# Shaping an antibody Fv against cellular retinoic acid binding protein 2

The target was avian (Neognathae) cellular retinoic acid binding protein 2, a small intracellular carrier of retinoic acid. The site centered on a largely helical stretch with exposed hydrophobic side chains, bordered by charged residues and neighboring loops.

Target sequence: MPNFSGNWKMKSSENFEELLKALGVNVMLRKIAVAAAAKPAVEIRQDGESFYIRTSTPVRTTEIRFRVGEEFEEQTVDGRPCKSLARWESEKKMVCEQRLLRGDGPKTGWAREMSSDGELILTMTADDVVCTRVYIRE

Starting Fv: VH: EVQLVESGGGLIQPGGSLRLSCAASGFTDDISLMSWVRQAPGKGLEWVSVILLDGETYYADSVKGRFTISRDNSKNTLYLQMSSLRAEDTAVYYCARIEFLPEYYWGQGTMVTVSS VL: DIQMTQSPFTLSASVGDRVTITCRASQSDDKDLNWYQQKPGKAPKLLIYATSYLYSGVPSRFSGSESGTDFTLTISSLQPEDFATYYCQQDDDYHFTFGQGTKVEIK

Predicted starting complex, target first:
């Protein structure tokens, strides 16, 4: 089974601004977030089914801690509090469903998958919009 | 609890200057913008200026060159320096903050009257 | 450059009525539109963001929709606290464009 632990740097990003638009993020804030997200630093520590994931940009740092199969609280990409539940879709792919704690908004979720080349593929969704980010180990 | 409180309005003659302040409390340093929006008596809302978290600023054409938006992070205070004031600048001036999280915060406004 | 044409300018209604307010964009590649409520002497309050999403804490009788260049705010059953002025708002190249407003008055 692949282990996601490591320090990861982003190789490519597709549709991030489109994702932010689907989330209702103001156009001015979308532009600054795209620039700020150009070089995110990602640290993952995995111990069996337990995960710690830290994502850092110049303007924002997020941390989540969870076990696969157990609900946890996090924020959507645009920062709304939600309940999340991660599960294995395959040996190499973890998918996460999100449910907002308050208010209304697009349906969100994410997936993290290890490619055959050892790259980390992050998929983030808002309704029918899909953002794909690919990371390589440092 | 987040809060925005405007001050510095008053009566001023055409050609004069005023500095508006907006005291902010309870906000984090997430991706956001701070803005001034004005409303002339009996009229609708009109955007004036915006400052982004990274310090970039933008202005409505009607105030460009006359107004300057700025921020003092040590005091959590937004400013609008207004100069060369005209009668058409008469309005209630609101301070607003839009966060990356789609939350919108507004102050209660401060009145600026430009009259001879 | 987006121009927002809001209608009606004034609307008289009774408690319990279904109220519909329309905002028409003259041109837009971006259909994200917000709705605000403003009571006399008070700051505006956000009701709907991104055309149809209900802002946190806003009653579910408020809804937003879009058809072509027409954007609609609907109040399904008007309550006494809903008598106010409503504004649509849309972003355009670092500008915030507001509609002229619709005053909802007691009949």
């Amino acid at each position: 089974m692949p282990n996601f632990s490591g320090n990861w740097k982003m190789k490519s990003s597709e549709n991030f601004e489109e994702l932010l638009k689907a989330l209702g993020v103001n156009v001015m804030l979308r532009k600054i977030a795209v620039a700020a997200a150009a070089k995110p630093a990602v640290e993952i520590r995995q111990d069996g089914e337990s995960f710690y994931i830290r994502t850092s940009t110049p303007v924002r740092t997020t941390e989540i801690r969870f076990r696969v199969g157990e609900e946890f609280e996090e924020q959507t990409v645009d920062g709304r509090p939600c309940k999340s539940l991660a599960r294995w879709e395959s040996e190499k792919k973890m998918v996460c469903e999100q449910r907002l704690l308050r208010g209304d908004g697009p349906k969100t979720g994410w997936a993290r998958e290890m490619s055959s080349d050892g790259e980390l593929i992050l998929t983030m969704t808002a309704d029918d919009v899909v953002c794909t980010r690919v990371y390589i180990r440092e | 609890e987040v809060q925005l409180v405007e001050s510095g309005g008053g009566l001023i003659q055409p050609g004069g200057s005023l500095r508006l302040s907006c005291a902010a409390s309870g906000f984090t340093d997430d991706i956001s913008l701070m803005s001034w929006v004005r409303q002339a008596p009996g009229k609708g809302l009109e955007w004036v200026s915006v400052i982004l978290l990274d310090g970039e600023t933008y202005y409505a054409d009607s105030v460009k060159g006359r107004f300057t938006i700025s921020r003092d992070n040590s005091k959590n205070t937004l400013y609008l320096q207004m100069s060369s004031l005209r009668a058409e600048d008469t309005a209630v001036y609101y301070c607003a903050r839009i966060e990356f999280l789609p939350e919108y915060y507004w102050g209660q406004g401060t009145m600026v009257t430009v009259s001879s | 450059d987006i121009q927002m044409t809001q209608s009606p300018f004034t609307l008289s209604a009774s408690v319990g009525d279904r109220v519909t307010i329309t905002c028409r964009a003259s041109q837009s590649d971006d259909k994200d539109l917000n709705w605000y409520q403003q009571k006399p002497g008070k700051a505006p309050k956000l009701l709907i963001y991104a055309t149809s999403y209900l802002y946190s804490g806003v009653p579910s009788r408020f809804s937003g929709s879009e058809s072509g260049t027409d954007f609609t705010l609907t109040i399904s059953s008007l309550q006494p606290e809903d008598f106010a002025t409503y504004y649509c708002q849309q972003d355009d190249d670092y500008h915030f464009t507001f509609g002229q407003g619709t005053k909802v008055e007691i009949k």

All structures and outcomes here were predicted, and binding was never measured. Numbering is sequential along each chain. Antibody residues are marked HC (heavy chain) or LC (light chain), and unmarked residues belong to the target.

In the starting model, HC Leu33, HC Val50, HC Leu52, LC Tyr94 and LC Phe96 surrounded Met28. HC Ile31 and HC Phe100 covered nearby hydrophobic surface, while LC Asp32 formed a salt bridge with Arg30.

## 1. LC Ser52Gly/Ser56Asn

The calculation was indifferent to LC Ser52Gly/Ser56Asn in CDR-L2, so the starting design stayed. LC position 52 only grazed Asp104 with either residue. LC Asn56 packed against Arg102, which the serine had merely brushed, but LC Leu54 lost its backbone hydrogen bond to Asp104. The gain and loss may have canceled.

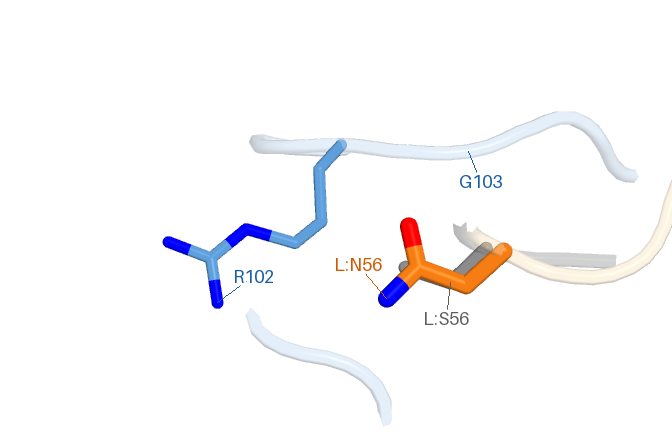
LC Ser56Asn beside Arg102 and Gly103, with the old side chain gray, the new one orange and target residues blue. In every panel, a dashed line is a polar contact in that particular model; the description keeps to bonds found in a majority of the models.

## 2. LC Asp29Ser/Tyr53Arg

LC Asp29Ser/Tyr53Arg was favored and became the best design so far. In CDR-L1, the serine gave up a marginal contact with Lys21. In CDR-L2, the tyrosine had lain along Asp104, Gly105 and Pro106 and hydrogen-bonded to Asp127. The arginine kept Pro106 and reached the backbone of Ala22, despite the like charge of Arg80 nearby.

HC Ile98 also gained packing on Asn26, while a few other contacts lapsed. Arginine donates hydrogen bonds readily to backbone carbonyls, a plausible benefit, but neither change was tested alone.

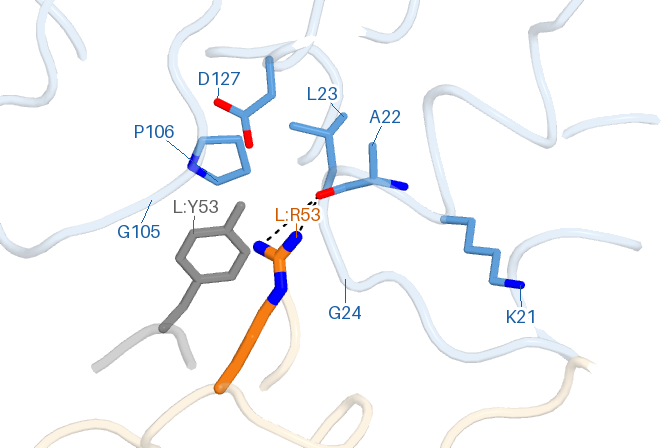
LC Tyr53Arg with Ala22, Pro106, Asp127 and neighboring target residues.

## 3. HC Ile98Val / LC Tyr49Val

The calculation disfavored HC Ile98Val / LC Tyr49Val, and the pair was dropped. In CDR-H3, valine packed against Asn26 as isoleucine had. In the light-chain framework, valine lost the tyrosine's contact with Gly24. Glycine leaves backbone exposed for a broad ring to cover, so that loss may have mattered, although the two effects could not be separated.

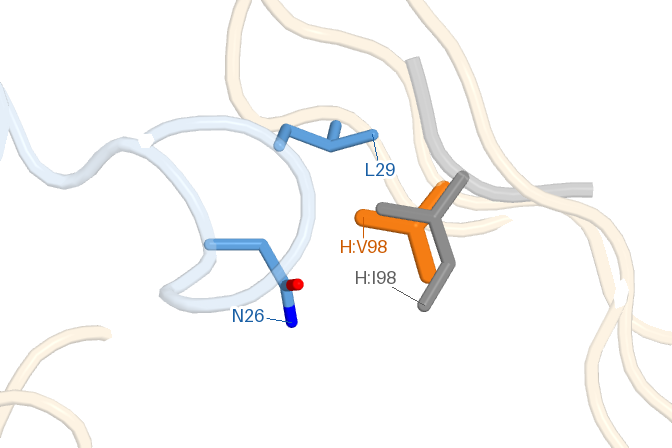
HC Ile98Val beside Asn26 and Leu29.

## 4. HC Ile31Tyr/Phe100Leu

The candidate carrying HC Ile31Tyr/Phe100Leu was disfavored and set aside. In CDR-H1, the isoleucine had touched Leu29, Ile32, Ala33 and Val59. The tyrosine kept only Val59 of these, moving onto Ala35, Ala36 and Pro58. In CDR-H3, the phenylalanine had spanned Leu20, Val25, Ala33, Arg60 and Asp78, whereas leucine reached just Ala33. The pose shifted and HC Leu33 left Leu29, suggesting that the redistributed bulk fitted the original arrangement poorly.

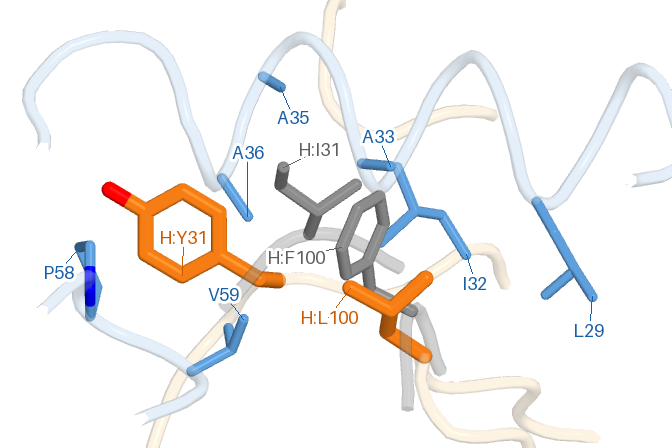
HC Ile31Tyr/Phe100Leu near Leu29, Ile32, Ala33 and Val59, with the old binder laid onto the new pose.

## 5. HC Leu33Met/Phe100Val

HC Leu33Met/Phe100Val was strongly disfavored and was not kept. Methionine preserved the CDR-H1 contacts with Met28 and Leu29 and added Asn26. Valine held Val25 and Asp78 and picked up Leu29, but lost Leu20, Ala33 and Arg60. A short, beta-branched residue may have filled the ring's space poorly, though the methionine could have contributed too.

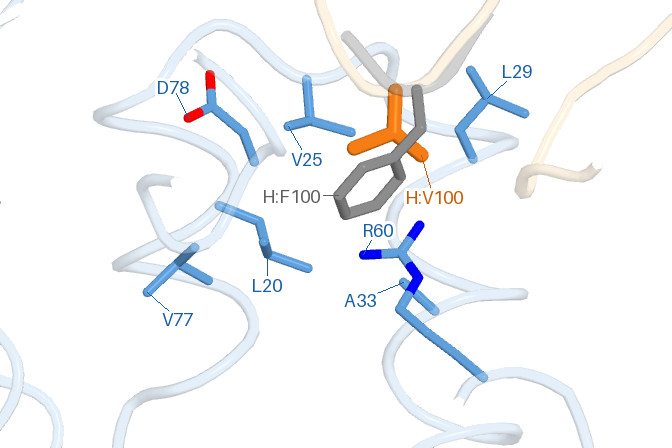
HC Phe100Val among Leu20, Val25, Leu29, Ala33, Arg60 and Asp78.

## 6. HC Phe100Leu

On its own, HC Phe100Leu was neither favored nor disfavored, and phenylalanine stayed. Leucine retained only Val25 and Asp78 from the ring's partners, while HC Leu53 gained packing on Ile32. An aromatic ring thus appeared dispensable here. This pointed to HC Ile31Tyr, alone or in combination with the leucine, as the liability in candidate 4.

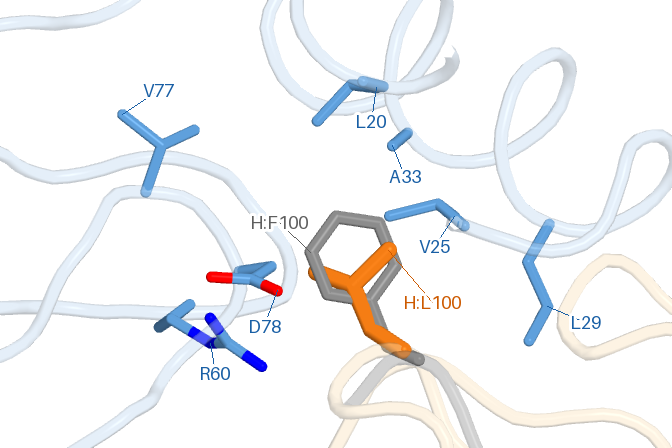
HC Phe100Leu with Leu20, Val25, Ala33, Arg60 and Asp78.

## 7. LC Asp30Asn

LC Asp30Asn made no appreciable difference to the calculation and was not adopted. This CDR-L1 aspartate had made both a salt bridge and a backbone hydrogen bond with Lys21, which the neutral asparagine scarcely reached. Exposed ion pairs compete with water and often contribute little, which may explain why this one was expendable.

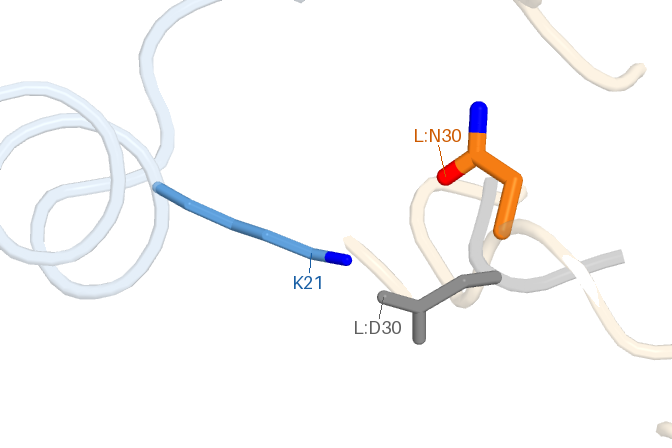
LC Asp30Asn beside Lys21.

## 8. HC Ser32Trp/Leu33Tyr

HC Ser32Trp/Leu33Tyr came out level with the best design so far, which was retained. Like the serine, tryptophan only skimmed Leu29, and it also brushed Ile32. Tyrosine kept the leucine's packing on Met28 and Leu29 and extended to Ile32. Elsewhere, HC Glu56 gained a salt bridge to Lys31, while losses included HC Ile98 on Asn26. This part of CDR-H1 apparently had room for large aromatics.

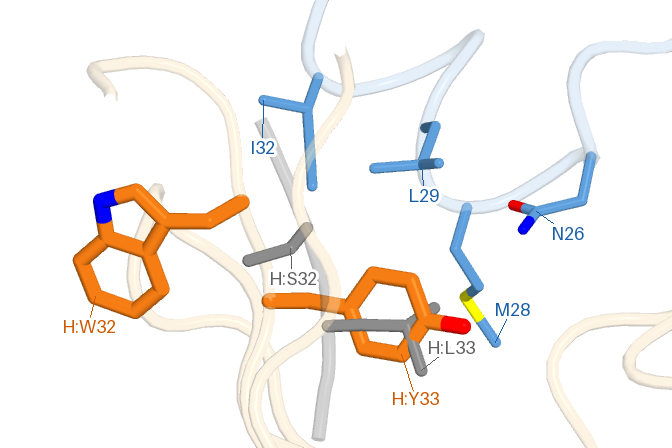
HC Ser32Trp/Leu33Tyr with Asn26, Met28, Leu29 and Ile32.

## 9. HC Glu99Asp

The calculation favored HC Glu99Asp, and the change was carried forward. Both acids made only glancing contact with Leu29, so the contacts did not explain the gain. Shortening the side chain by one methylene while keeping its charge might have suited the conformation of CDR-H3.

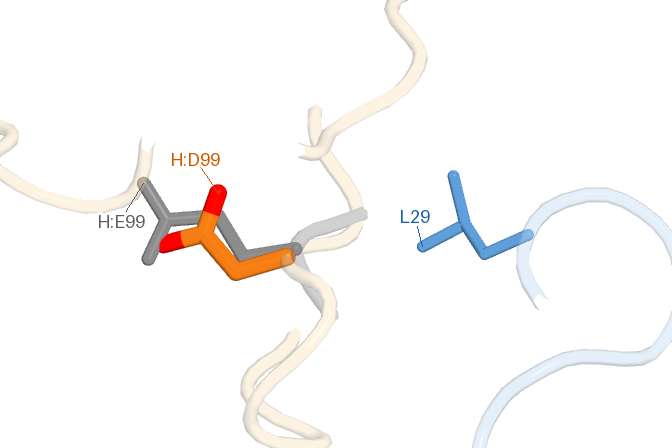
HC Glu99Asp near Leu29.

## 10. HC Leu33Thr

HC Leu33Thr was heavily disfavored and discarded. Leucine had bridged Met28 and Leu29, whereas threonine sat against Met28 and Ile32. The pose shifted, with HC Phe100 losing Leu20 and HC Ile98 losing Asn26. As a single change, this showed the position's sensitivity: a shorter, polar, beta-branched residue seemed unable to span the two hydrophobic neighbors.

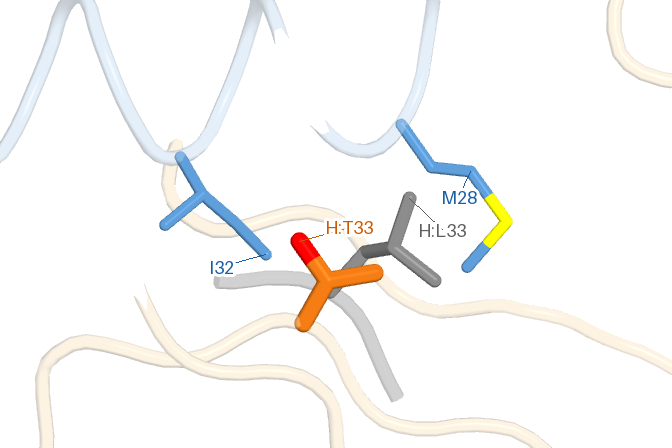
HC Leu33Thr beside Met28 and Ile32, with the old binder laid onto the new pose.

## 11. HC Leu101Pro

With HC Leu101Pro, the candidate was disfavored, so leucine remained. This CDR-H3 residue had stretched across Asp78, Gly79 and Arg80, but proline touched only Gly79. Proline has less reach, restricts the backbone and lacks an amide hydrogen, any of which could have hurt the fit against this segment.

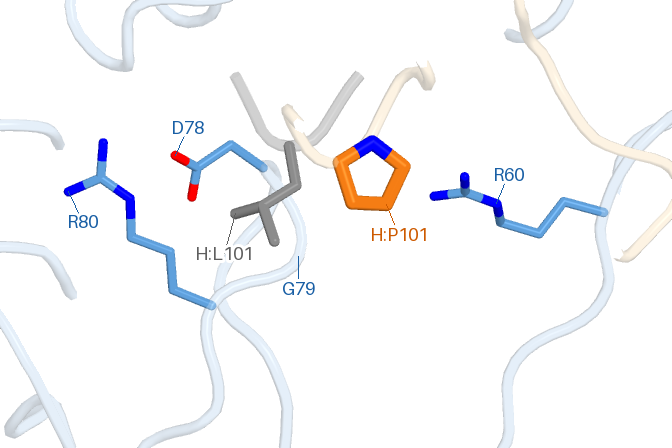
HC Leu101Pro with Arg60, Asp78, Gly79 and Arg80.

## 12. HC Leu33Val / LC Asp91Gly

The calculation strongly disfavored HC Leu33Val / LC Asp91Gly, and neither change was kept. Valine, like threonine, traded Leu29 for Ile32 in a shifted pose, hinting that shape mattered beyond polarity. In CDR-L3, glycine lost the aspartate's hydrogen bond to Asn26 and its packing on Val27 and Met28. Either change could have been costly.

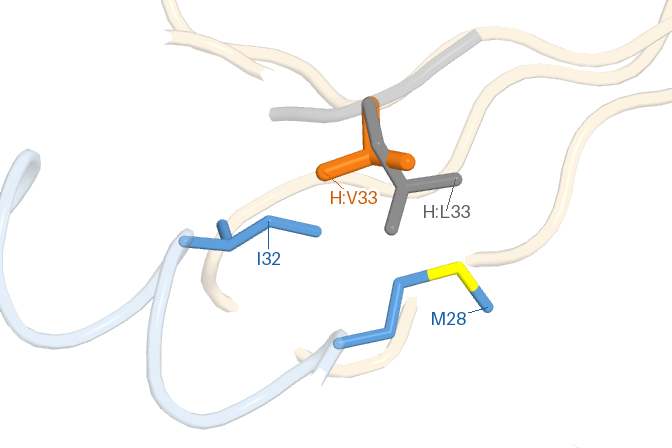
HC Leu33Val beside Met28 and Ile32, with the old binder superposed on the new pose.

## 13. HC Pro102Asn

HC Pro102Asn was disfavored by a wide margin and dropped. Proline had rested on Gly24, while asparagine hovered loosely along Leu23 through Asn26. LC Tyr49 also left Gly24, and HC Ile98 left Asn26. The rigid proline ring probably helped organize CDR-H3 and its neighbors as well as supplying a contact.

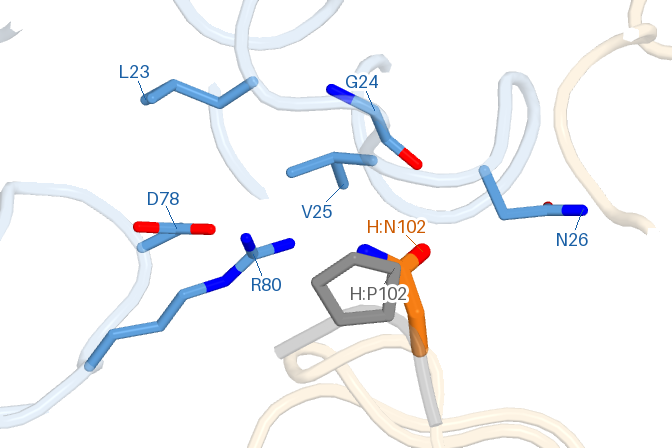
HC Pro102Asn with Leu23, Gly24, Val25 and Asn26.

## 14. LC Asp30Glu

The calculation showed no preference for LC Asp30Glu, leaving aspartate in place. In the best design so far, the aspartate now only grazed Lys21, and the longer glutamate did the same. Together with the earlier asparagine, this suggested a tolerant peripheral position.

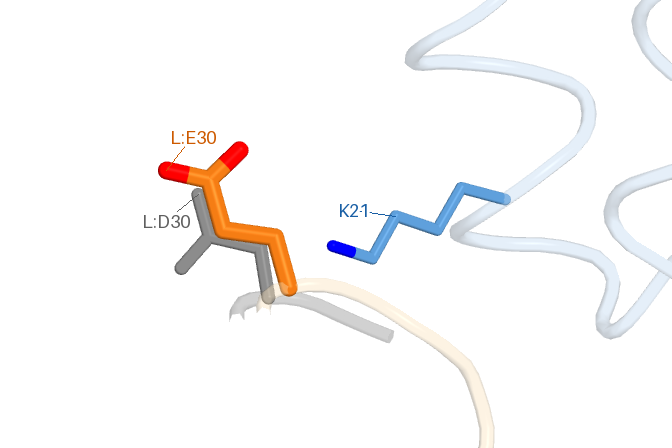
LC Asp30Glu near Lys21.

## 15. LC Tyr49Arg

The framework change LC Tyr49Arg was sharply disfavored and was not retained. Arginine replaced the ring's packing on Gly24 with a hydrogen bond to that residue's backbone. Meanwhile HC Pro102 lost Gly24, HC Leu52 lost Ile32 and LC Asp91 lost Met28. The new bond apparently could not repay the lost packing, consistent with the earlier candidate that put valine here.

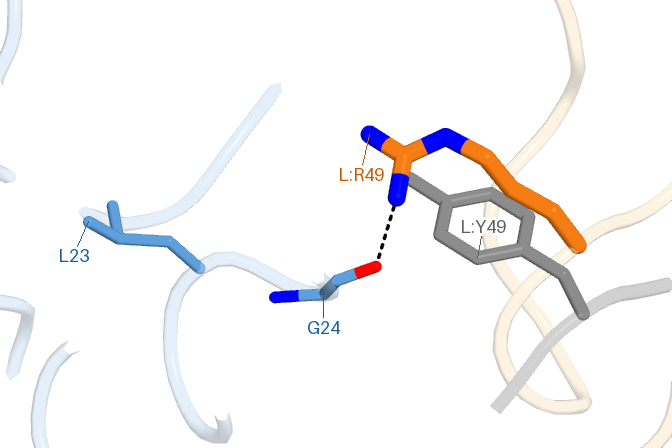
LC Tyr49Arg beside Leu23 and Gly24.

## 16. HC Asp99Phe

HC Asp99Phe proved strongly disfavored, so aspartate stayed. Neither residue did more than brush Leu29. Around them, however, HC Ile98 lost Asn26, and both HC Pro102 and LC Tyr49 lost Gly24. The effect seemed indirect, with a bulky, uncharged ring disturbing how CDR-H3 presented its other residues.

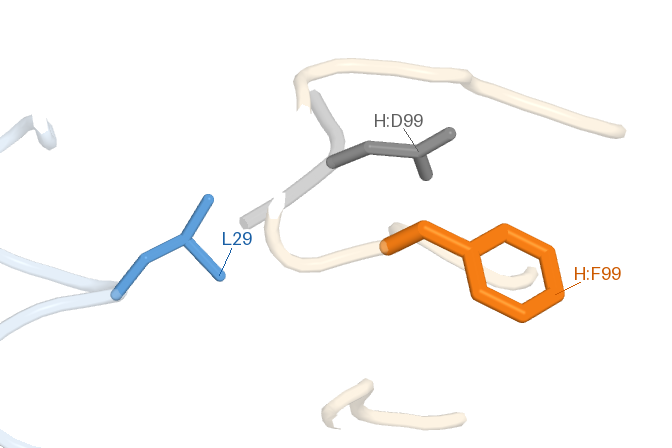
HC Asp99Phe near Leu29.

## 17. HC Ser32Tyr

HC Ser32Tyr was favored by the calculation and kept. Tyrosine, like serine, made only slight contact with Leu29, and LC Asp91 lost its packing on Met28. These contacts offered no explanation. The ring may have supported CDR-H1 internally, although tryptophan here had brought no net gain when paired with HC Leu33Tyr.

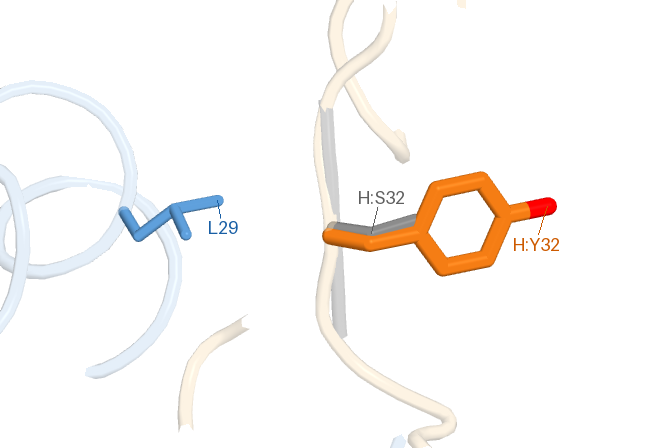
HC Ser32Tyr near Leu29.

## The final design and what the target wants

The best design overall was candidate 17, which combined LC Asp29Ser/Tyr53Arg with HC Ser32Tyr/Glu99Asp. It was strongly favored over the start, and its interface was predicted with confidence.

Final Fv: VH: EVQLVESGGGLIQPGGSLRLSCAASGFTDDIYLMSWVRQAPGKGLEWVSVILLDGETYYADSVKGRFTISRDNSKNTLYLQMSSLRAEDTAVYYCARIDFLPEYYWGQGTMVTVSS VL: DIQMTQSPFTLSASVGDRVTITCRASQSSDKDLNWYQQKPGKAPKLLIYATSRLYSGVPSRFSGSESGTDFTLTISSLQPEDFATYYCQQDDDYHFTFGQGTKVEIK

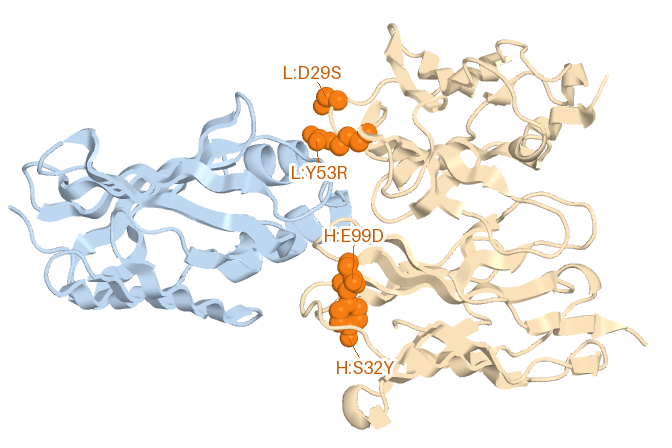
The final complex, with the target pale blue, the binder pale orange and side chains that differ from the start as orange spheres.

The predictions favored hydrophobic cover for the helical stretch. HC position 33 needed enough reach to span Met28 and Leu29, as leucine did, with HC Leu52, LC Tyr94 and LC Phe96 completing the enclosure of Met28. HC position 100 suited phenylalanine or leucine against Val25 and Asp78. HC Leu101 packed on Gly79 and Arg80 and made a backbone hydrogen bond to Asp78, while the rings of HC Pro102 and LC Tyr49 covered Gly24.

Polar contacts bordered this core in the final model: HC Asp29 with Arg60, LC Asp32 with Arg30, LC Asp91 with Asn26 and LC Arg53 with the Ala22 backbone. None was tested in isolation. The predictions also preferred aspartate at HC position 99 and tyrosine at HC position 32, although both scarcely met the target.

The changes to avoid, by these predictions, were short beta-branched residues at HC position 33, phenylalanine at HC position 99, proline at HC position 101, probably tyrosine at HC position 31, and the loss of either ring over Gly24.